Engineer: The target is a bacterial DUF1428 domain-containing protein: MYVDGFVIACPRANKDKFIEHAKLGDSVFMDLGATRVVECWGDDVSEGKTTDFRMAVKAEDDEEVLFSWIEWPDKATRDAAMAKMTEWMEDPSKADPRMDPEKNPMPFDGKRLIFGGFMPIVELGGDQ

The starting minibinder is: MENFEEWSEEELLEEIRRIGKIFLKFLSKFGDKYVEKLKKILGSDSEELEENLDELVEIIGKKAAIYPVAFKLFFKLSRAVDELKEKRRR

The predicted pose of the binder on its target:
């Protein structure tokens, strides 16, 4: 399993727009071989003094924090998906129509998004 | 990850233009409102491009979350701009 993780600051007023945006974008990840995508709206997010989720994304007072991830079967599948999306960025005539920013506008500030790829090193659980 | 500290100012400017043009081409296909501004910045000479680096980063950063790959390209652009500014400051 391989994981891409996201922390996002999204205006609370845009929650429904975020859900619409995510459903469309996340379906692309699923078609490219992701096994699961989860988008989590902040509920009980602790406030820290040294650091916390809100500080990490410079969340403003009217914004909520999302903690989100994509599960891939392996890194090779994830890297192939990334390569396909790179192809779309460099030749937009090949891009999946769901990637049209007019059809799927972004309801949050992309500059404050944090994102990275992670290798699971401990997995405890009942069924996987 | 590129070691931009070893790159010349000219190499950094070329990488900045390369990444900017990827975003320009993508946004042009979809008729984005920033297309004309990006054309002007990226088509200018090196001195004028350097005067507009903050605006370039600002515009592209607003579009960087379209896909995870777009964010990786923006991060690379931002690092290249920061290094160019550092070389100029000394």
């Amino acid at each position: 399993m391989y994981v891409d993780g996201f922390v996002i600051a999204c205006p609370r007023a845009n929650k429904d727009k975020f859900i619409e945006h995510a459903k469309l974008g996340d379906s692309v990840f699923m078609d490219l071989g992701a096994t699961r995508v989860v988008e989590c709206w902040g509920d009980d997010v602790s406030e820290g003094k040294t650091t916390d989720f809100r500080m990490a994304v410079k969340a403003e007072d009217d914004e909520e924090v999302l903690f989100s991830w994509i599960e891939w079967p392996d890194k090779a599948t994830r890297d192939a998906a990334m390569a396909k999306m790179t192809e779309w960025m460099e030749d937009p005539s090949k891009a999946d129509p769901r990637m049209d920013p007019e059809k799927n506008p972004m309801p949050f500030d992309g500059k404050r998004l944090i994102f990275g790829g992670f290798m699971p090193i401990v997995e405890l659980g009942g069924d996987q | 990850m590129e070691n931009f500290e070893e790159w010349s100012e000219e190499e950094l400017l070329e990488e900045i233009r390369r990444i900017g043009k990827i975003f320009l081409k993508f946004l042009s296909k979809f008729g984005d409102k920033y297309v004309e501004k990006l054309k002007k910045i990226l088509g200018s000479d090196s001195e004028e491009l350097e005067e507009n680096l903050d605006e370039l980063v600002e515009i592209i950063g607003k579009k960087a979350a379209i896909y995870p790959v777009a964010f990786k390209l923006f991060f690379k652009l931002s690092r290249a701009v920061d290094e160019l500014k550092e070389k100029r400051r000394r």

Analyst: All structures and binding effects here are model predictions, so experiments could show something different.

Engineer: Binder A70 rests against target M89. Should A70P go into affinity maturation?

Analyst: It's optional; predicted binding seems unaffected, so alanine stays. Proline only grazes target M85, M89 and M99. Binder F26 gains target M99 while binder Y67 loses target M89, perhaps an even trade.

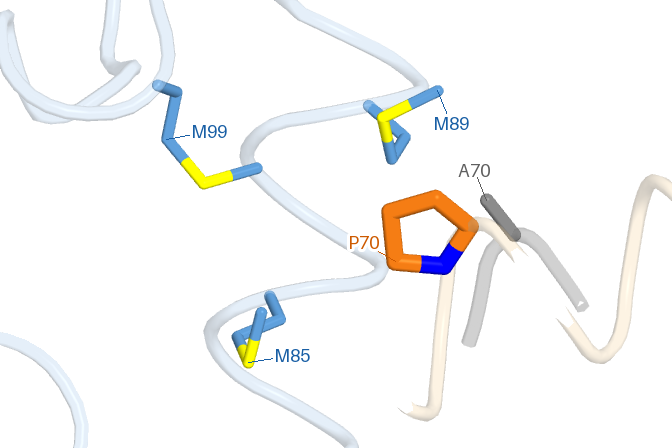
A70P beside target M85, M89 and M99, with the old side chain gray, the new one orange and target residues blue. Dashes in these pictures mark polar contacts in a single prediction; the text counts only contacts that most of the models share.

Engineer: Binder F30 lies against target D100 and P101. How does F30D bind compared with the running best?

Analyst: More weakly, the prediction says, with no reliable placement. Aspartate probably sacrifices ring packing and brings a like charge near target D100.

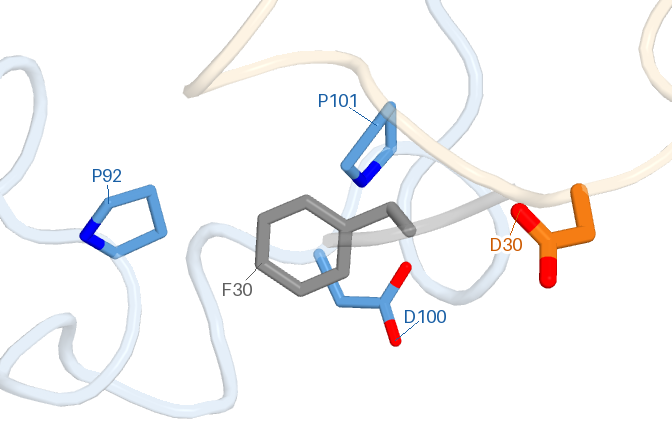
F30D laid onto the earlier design's pose, with target P92, D100 and P101.

Engineer: Binder V69 touches target M82, M85 and T86. Is V69K a stronger binder or a weaker one?

Analyst: A weaker one in the model, and its pose is uncertain. A charged lysine likely suits this methionine-rich surface poorly.

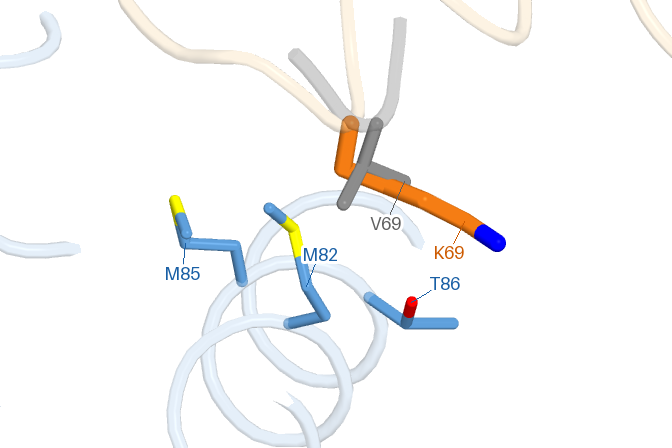
V69K with target M82, M85 and T86.

Engineer: Binder I22 meets target M89, and binder F71 meets target L113 and F115. Should I22W+F71Y go forward?

Analyst: No; it is predicted to undermine binding severely, leaving no dependable pose. Tryptophan's bulk or tyrosine's hydroxyl could disturb these nonpolar contacts, but neither mutation can be singled out.

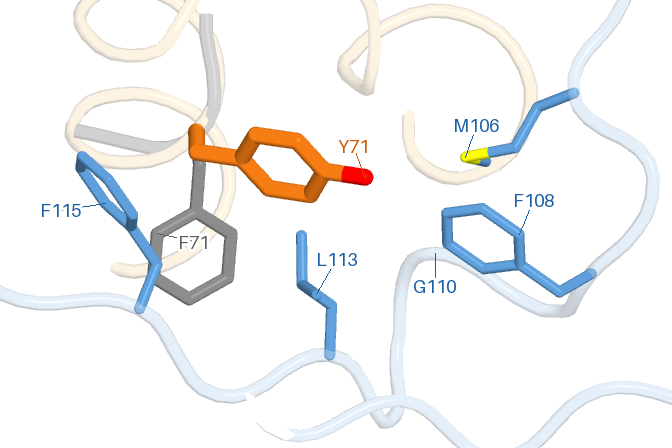
F71Y with target M106, F108, G110, L113 and F115.

Engineer: Binder R17, in helix 1, makes no lasting target contact. How does R17E compare?

Analyst: It is expected to bind about as well as the running best, so arginine stays. Glutamate finds no steady partner either, which probably explains why reversing the charge matters little.

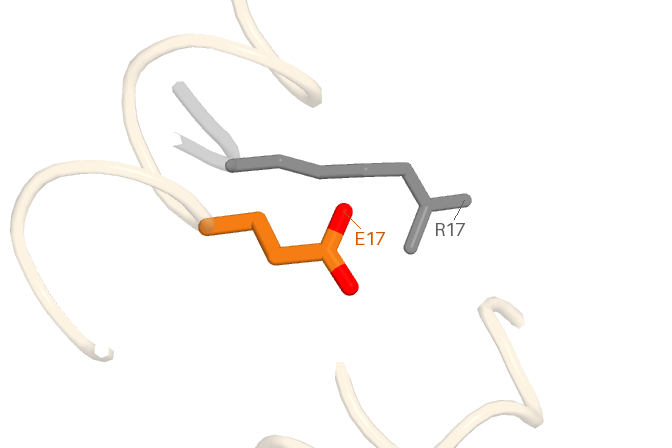
R17E, with no target residue near enough to draw.

Engineer: Binder K62 brushes target M106 and K111, while binder loop residue P68 nestles among target F6, F29, M82, M85 and F115. Is K62D+P68Y stronger or weaker?

Analyst: Weaker, by prediction, and the binder cannot be placed confidently. Tyrosine may overfill proline's hydrophobic pocket, though the charge reversal could also contribute.

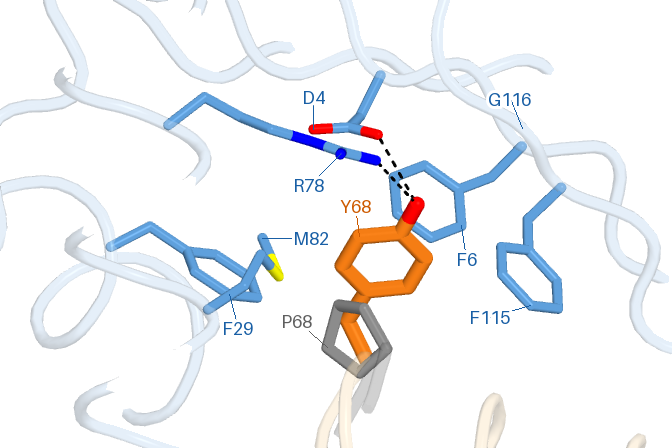
P68Y with target D4, F6, F29, R78, M82, F115 and G116.

Engineer: Back to binder F30, against target D100 and P101. Is F30I worth including?

Analyst: No; computed binding falls sharply, with no trustworthy pose. Since aspartate and isoleucine both lose, the flat ring seems to matter beyond hydrophobicity alone.

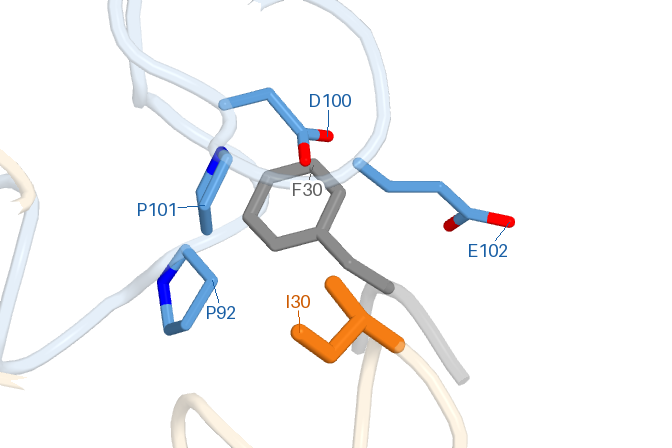
F30I with target P92, D100, P101 and E102.

Engineer: Binder Y67, in the loop, contacts target M85, M89 and M99. How does Y67L bind by comparison?

Analyst: More tightly in the model, making it the running best. Leucine keeps those methionines and adds target W88. Its branched, nonpolar shape probably fits this greasy patch better.

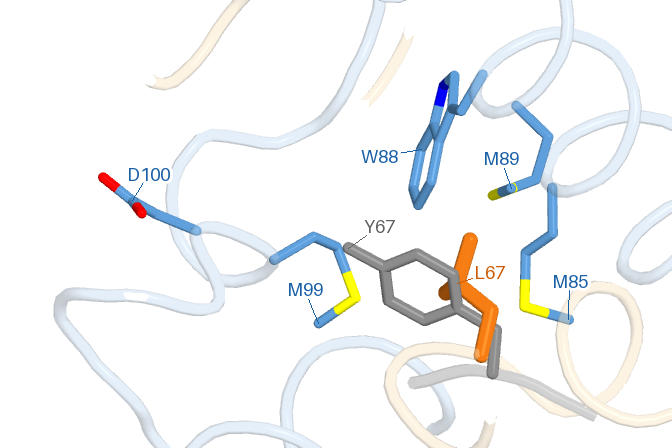
Y67L with target M85, W88, M89, M99 and D100.

Engineer: Binder P68 now touches target F29, M82, M85 and F115, and binder V69 shares those methionines. Is P68F+V69W stronger or weaker?

Analyst: Much weaker, as predicted affinity goes, and no clear pose emerges. Two large rings likely crowd a site suited to compact residues, although their separate effects are unknown.

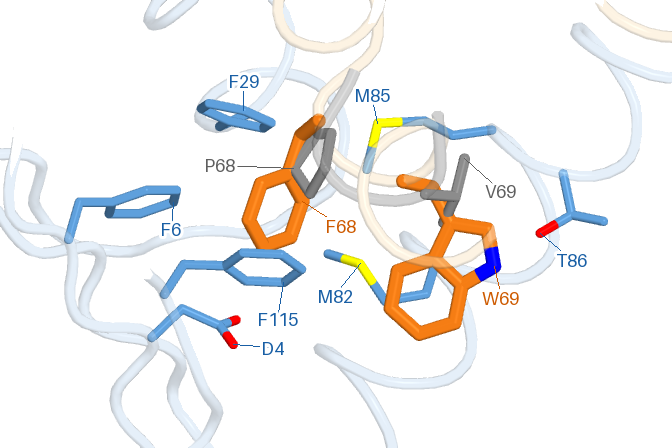
P68F+V69W with target D4, F6, F29, M82, M85, T86 and F115.

Engineer: Binder loop residue A65 sits against target M106 and F108. Should A65Y go forward?

Analyst: No; it seems to undermine modelled binding. Tyrosine keeps target M106 but loses F108, suggesting it cannot tuck in as alanine does. Binder F30 gains target M99, apparently without compensating.

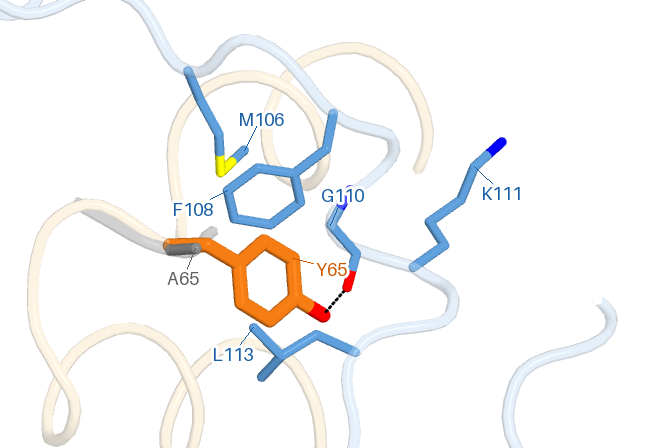
A65Y with target M106, F108, G110, K111 and L113.

Engineer: Binder K29, in helix 1, leans on target P92. How does K29F compare with the running best?

Analyst: Predicted binding is about the same, so it isn't adopted. Phenylalanine reaches target S93 as well as P92, but that seems to add little here.

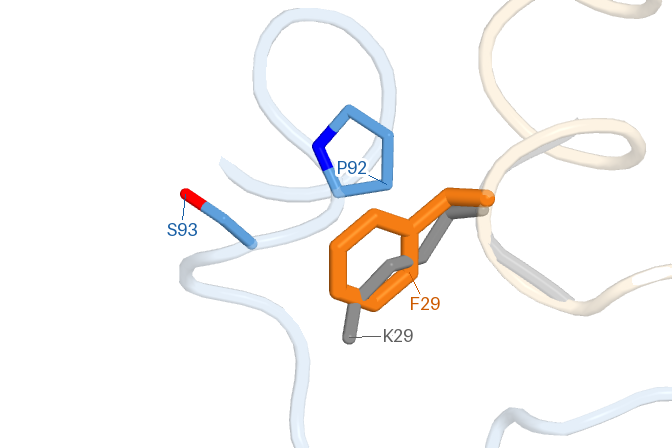
K29F with target P92 and S93.

Engineer: Binder F26 contacts target W88, M89 and P92, and binder loop residue I66 contacts target P101. Is F26Y+I66F stronger or weaker?

Analyst: Stronger by prediction, so both join Y67L in the running best. Binder Y26 retains the ring's contacts, adds target A95 and P101, and hydrogen-bonds to the target M99 backbone. Binder F66 switches to target M89. The hydroxyl plausibly anchors helix 1, but the credit cannot be divided.

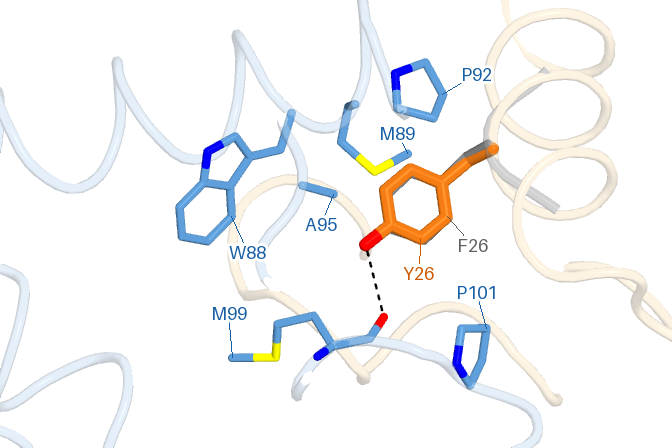
F26Y with target W88, M89, P92, A95, M99 and P101.

Engineer: Binder A70 still rests on target M89. Does A70Y belong in affinity maturation?

Analyst: No; expected binding drops steeply. Tyrosine keeps target M89, and binder K29, A64 and F66 gain target S93, M106 and H21, respectively. However, binder I22, Y26 and A65 lose target M89, P101 and M106, respectively. With compact proline tolerated earlier, bulk seems to be shifting the interface.

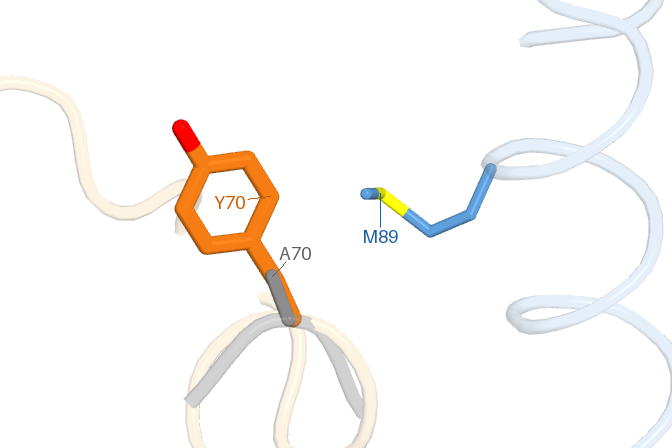
A70Y with target M89.

Engineer: Binder F66 also lies against target M89. How does F66P bind?

Analyst: More weakly than the running best, in the model. Proline contacts target M99 instead. Losing the aromatic ring or constraining the loop could be responsible.

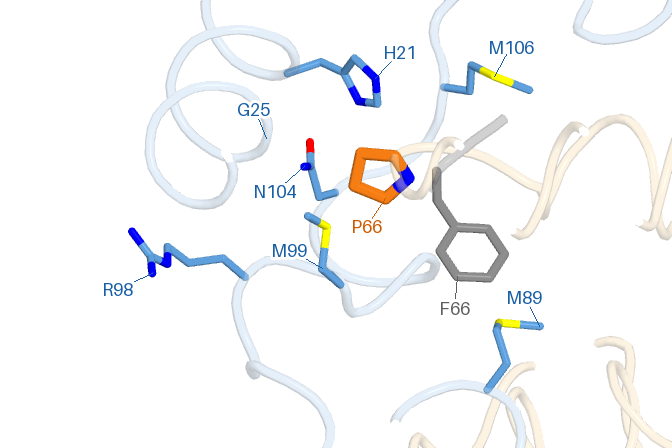
F66P with target H21, G25, M89, R98, M99, N104 and M106.

Engineer: Binder K29 still touches target P92. With F26Y+I66F in place, is K29F stronger or weaker?

Analyst: Stronger, the prediction says, and it becomes the running best. The ring meets target P92 and S93 just as before, so those contacts don't explain the difference. Binder Y26, about a helical turn away, may help position it.

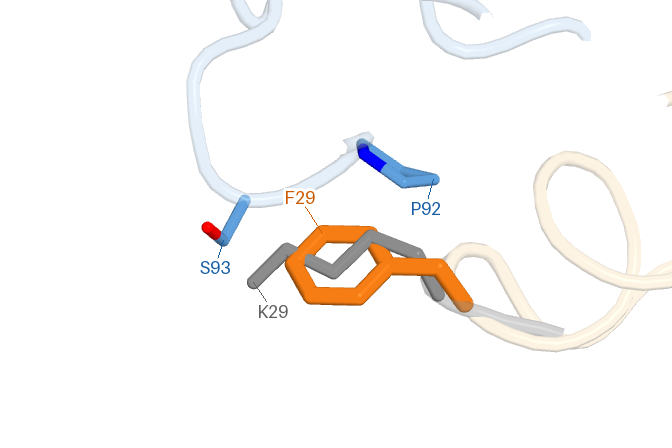
K29F with target P92 and S93.

Engineer: Binder A64, in helix 3, only skims target M106. Should A64E go forward?

Analyst: No; it is predicted to weaken binding. Glutamate makes only glancing contact with target P101, M106 and G110, probably bringing a charge to the interface without a partner.

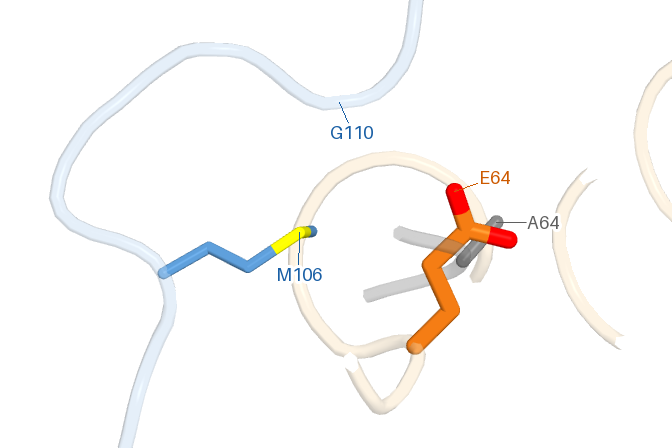
A64E with target M106 and G110.

Engineer: Binder F29 now covers target P92 and S93. How does F29S compare?

Analyst: Its computed binding is far weaker. Serine keeps target P92 but loses S93. Lysine also touched only that proline, so the size of the drop may reflect how little surface serine covers.

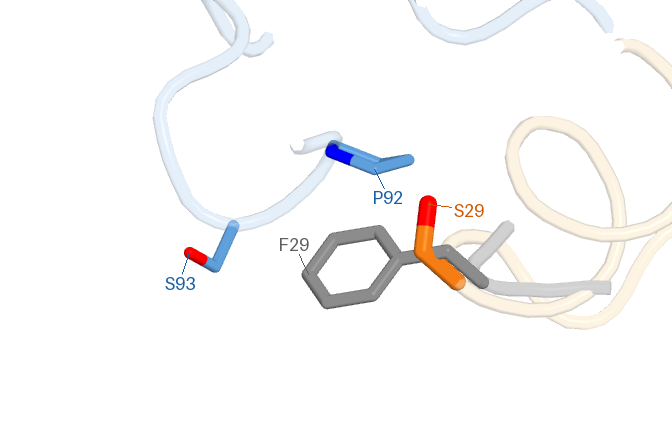
F29S with target P92 and S93.

Engineer: Which design is best overall?

Analyst: The one carrying F26Y+K29F+I66F+Y67L. It is predicted to bind far better than the start, with a confidently modelled interface: MENFEEWSEEELLEEIRRIGKIFLKYLSFFGDKYVEKLKKILGSDSEELEENLDELVEIIGKKAAFLPVAFKLFFKLSRAVDELKEKRRR

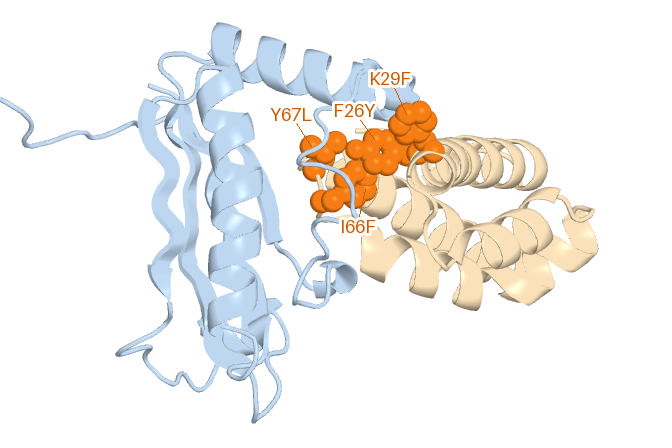
The final complex, with the target pale blue, the binder pale orange and side chains that differ from the start as orange spheres.

Engineer: What does this target want from a binder?

Analyst: The predictions favor closely fitted nonpolar side chains around target M82, M85 and M89. In the binder's loop and helix 4, that means aromatic F66, branched L67, and compact P68, V69 and A70. Nearby, small binder A65 fits target M106 and F108, and binder F71 covers target L113 and F115.

On binder helix 1, they favor I22 and F23 against target M89, and rings at 26, 29 and 30 along the target stretch from W88 to P101. Binder Y26 adds a hydrogen bond to the target backbone, while binder F29 shows a predicted benefit only with F26Y+I66F present.

Polar contacts complete the modelled interface, though no variant tests them. Binder K25 and G61 hydrogen-bond to the backbone of target E90 and K111, and binder E58 and K63 form salt bridges with target K111 and E102, respectively.

The predictions argue against charge at binder positions 30, 64 and 69, large rings at 65 and 70, proline at 66, serine at 29 and losing the ring at 30. Enlarging binder residues 22, 68, 69 or 71 also looks risky, though that evidence comes only from paired mutations.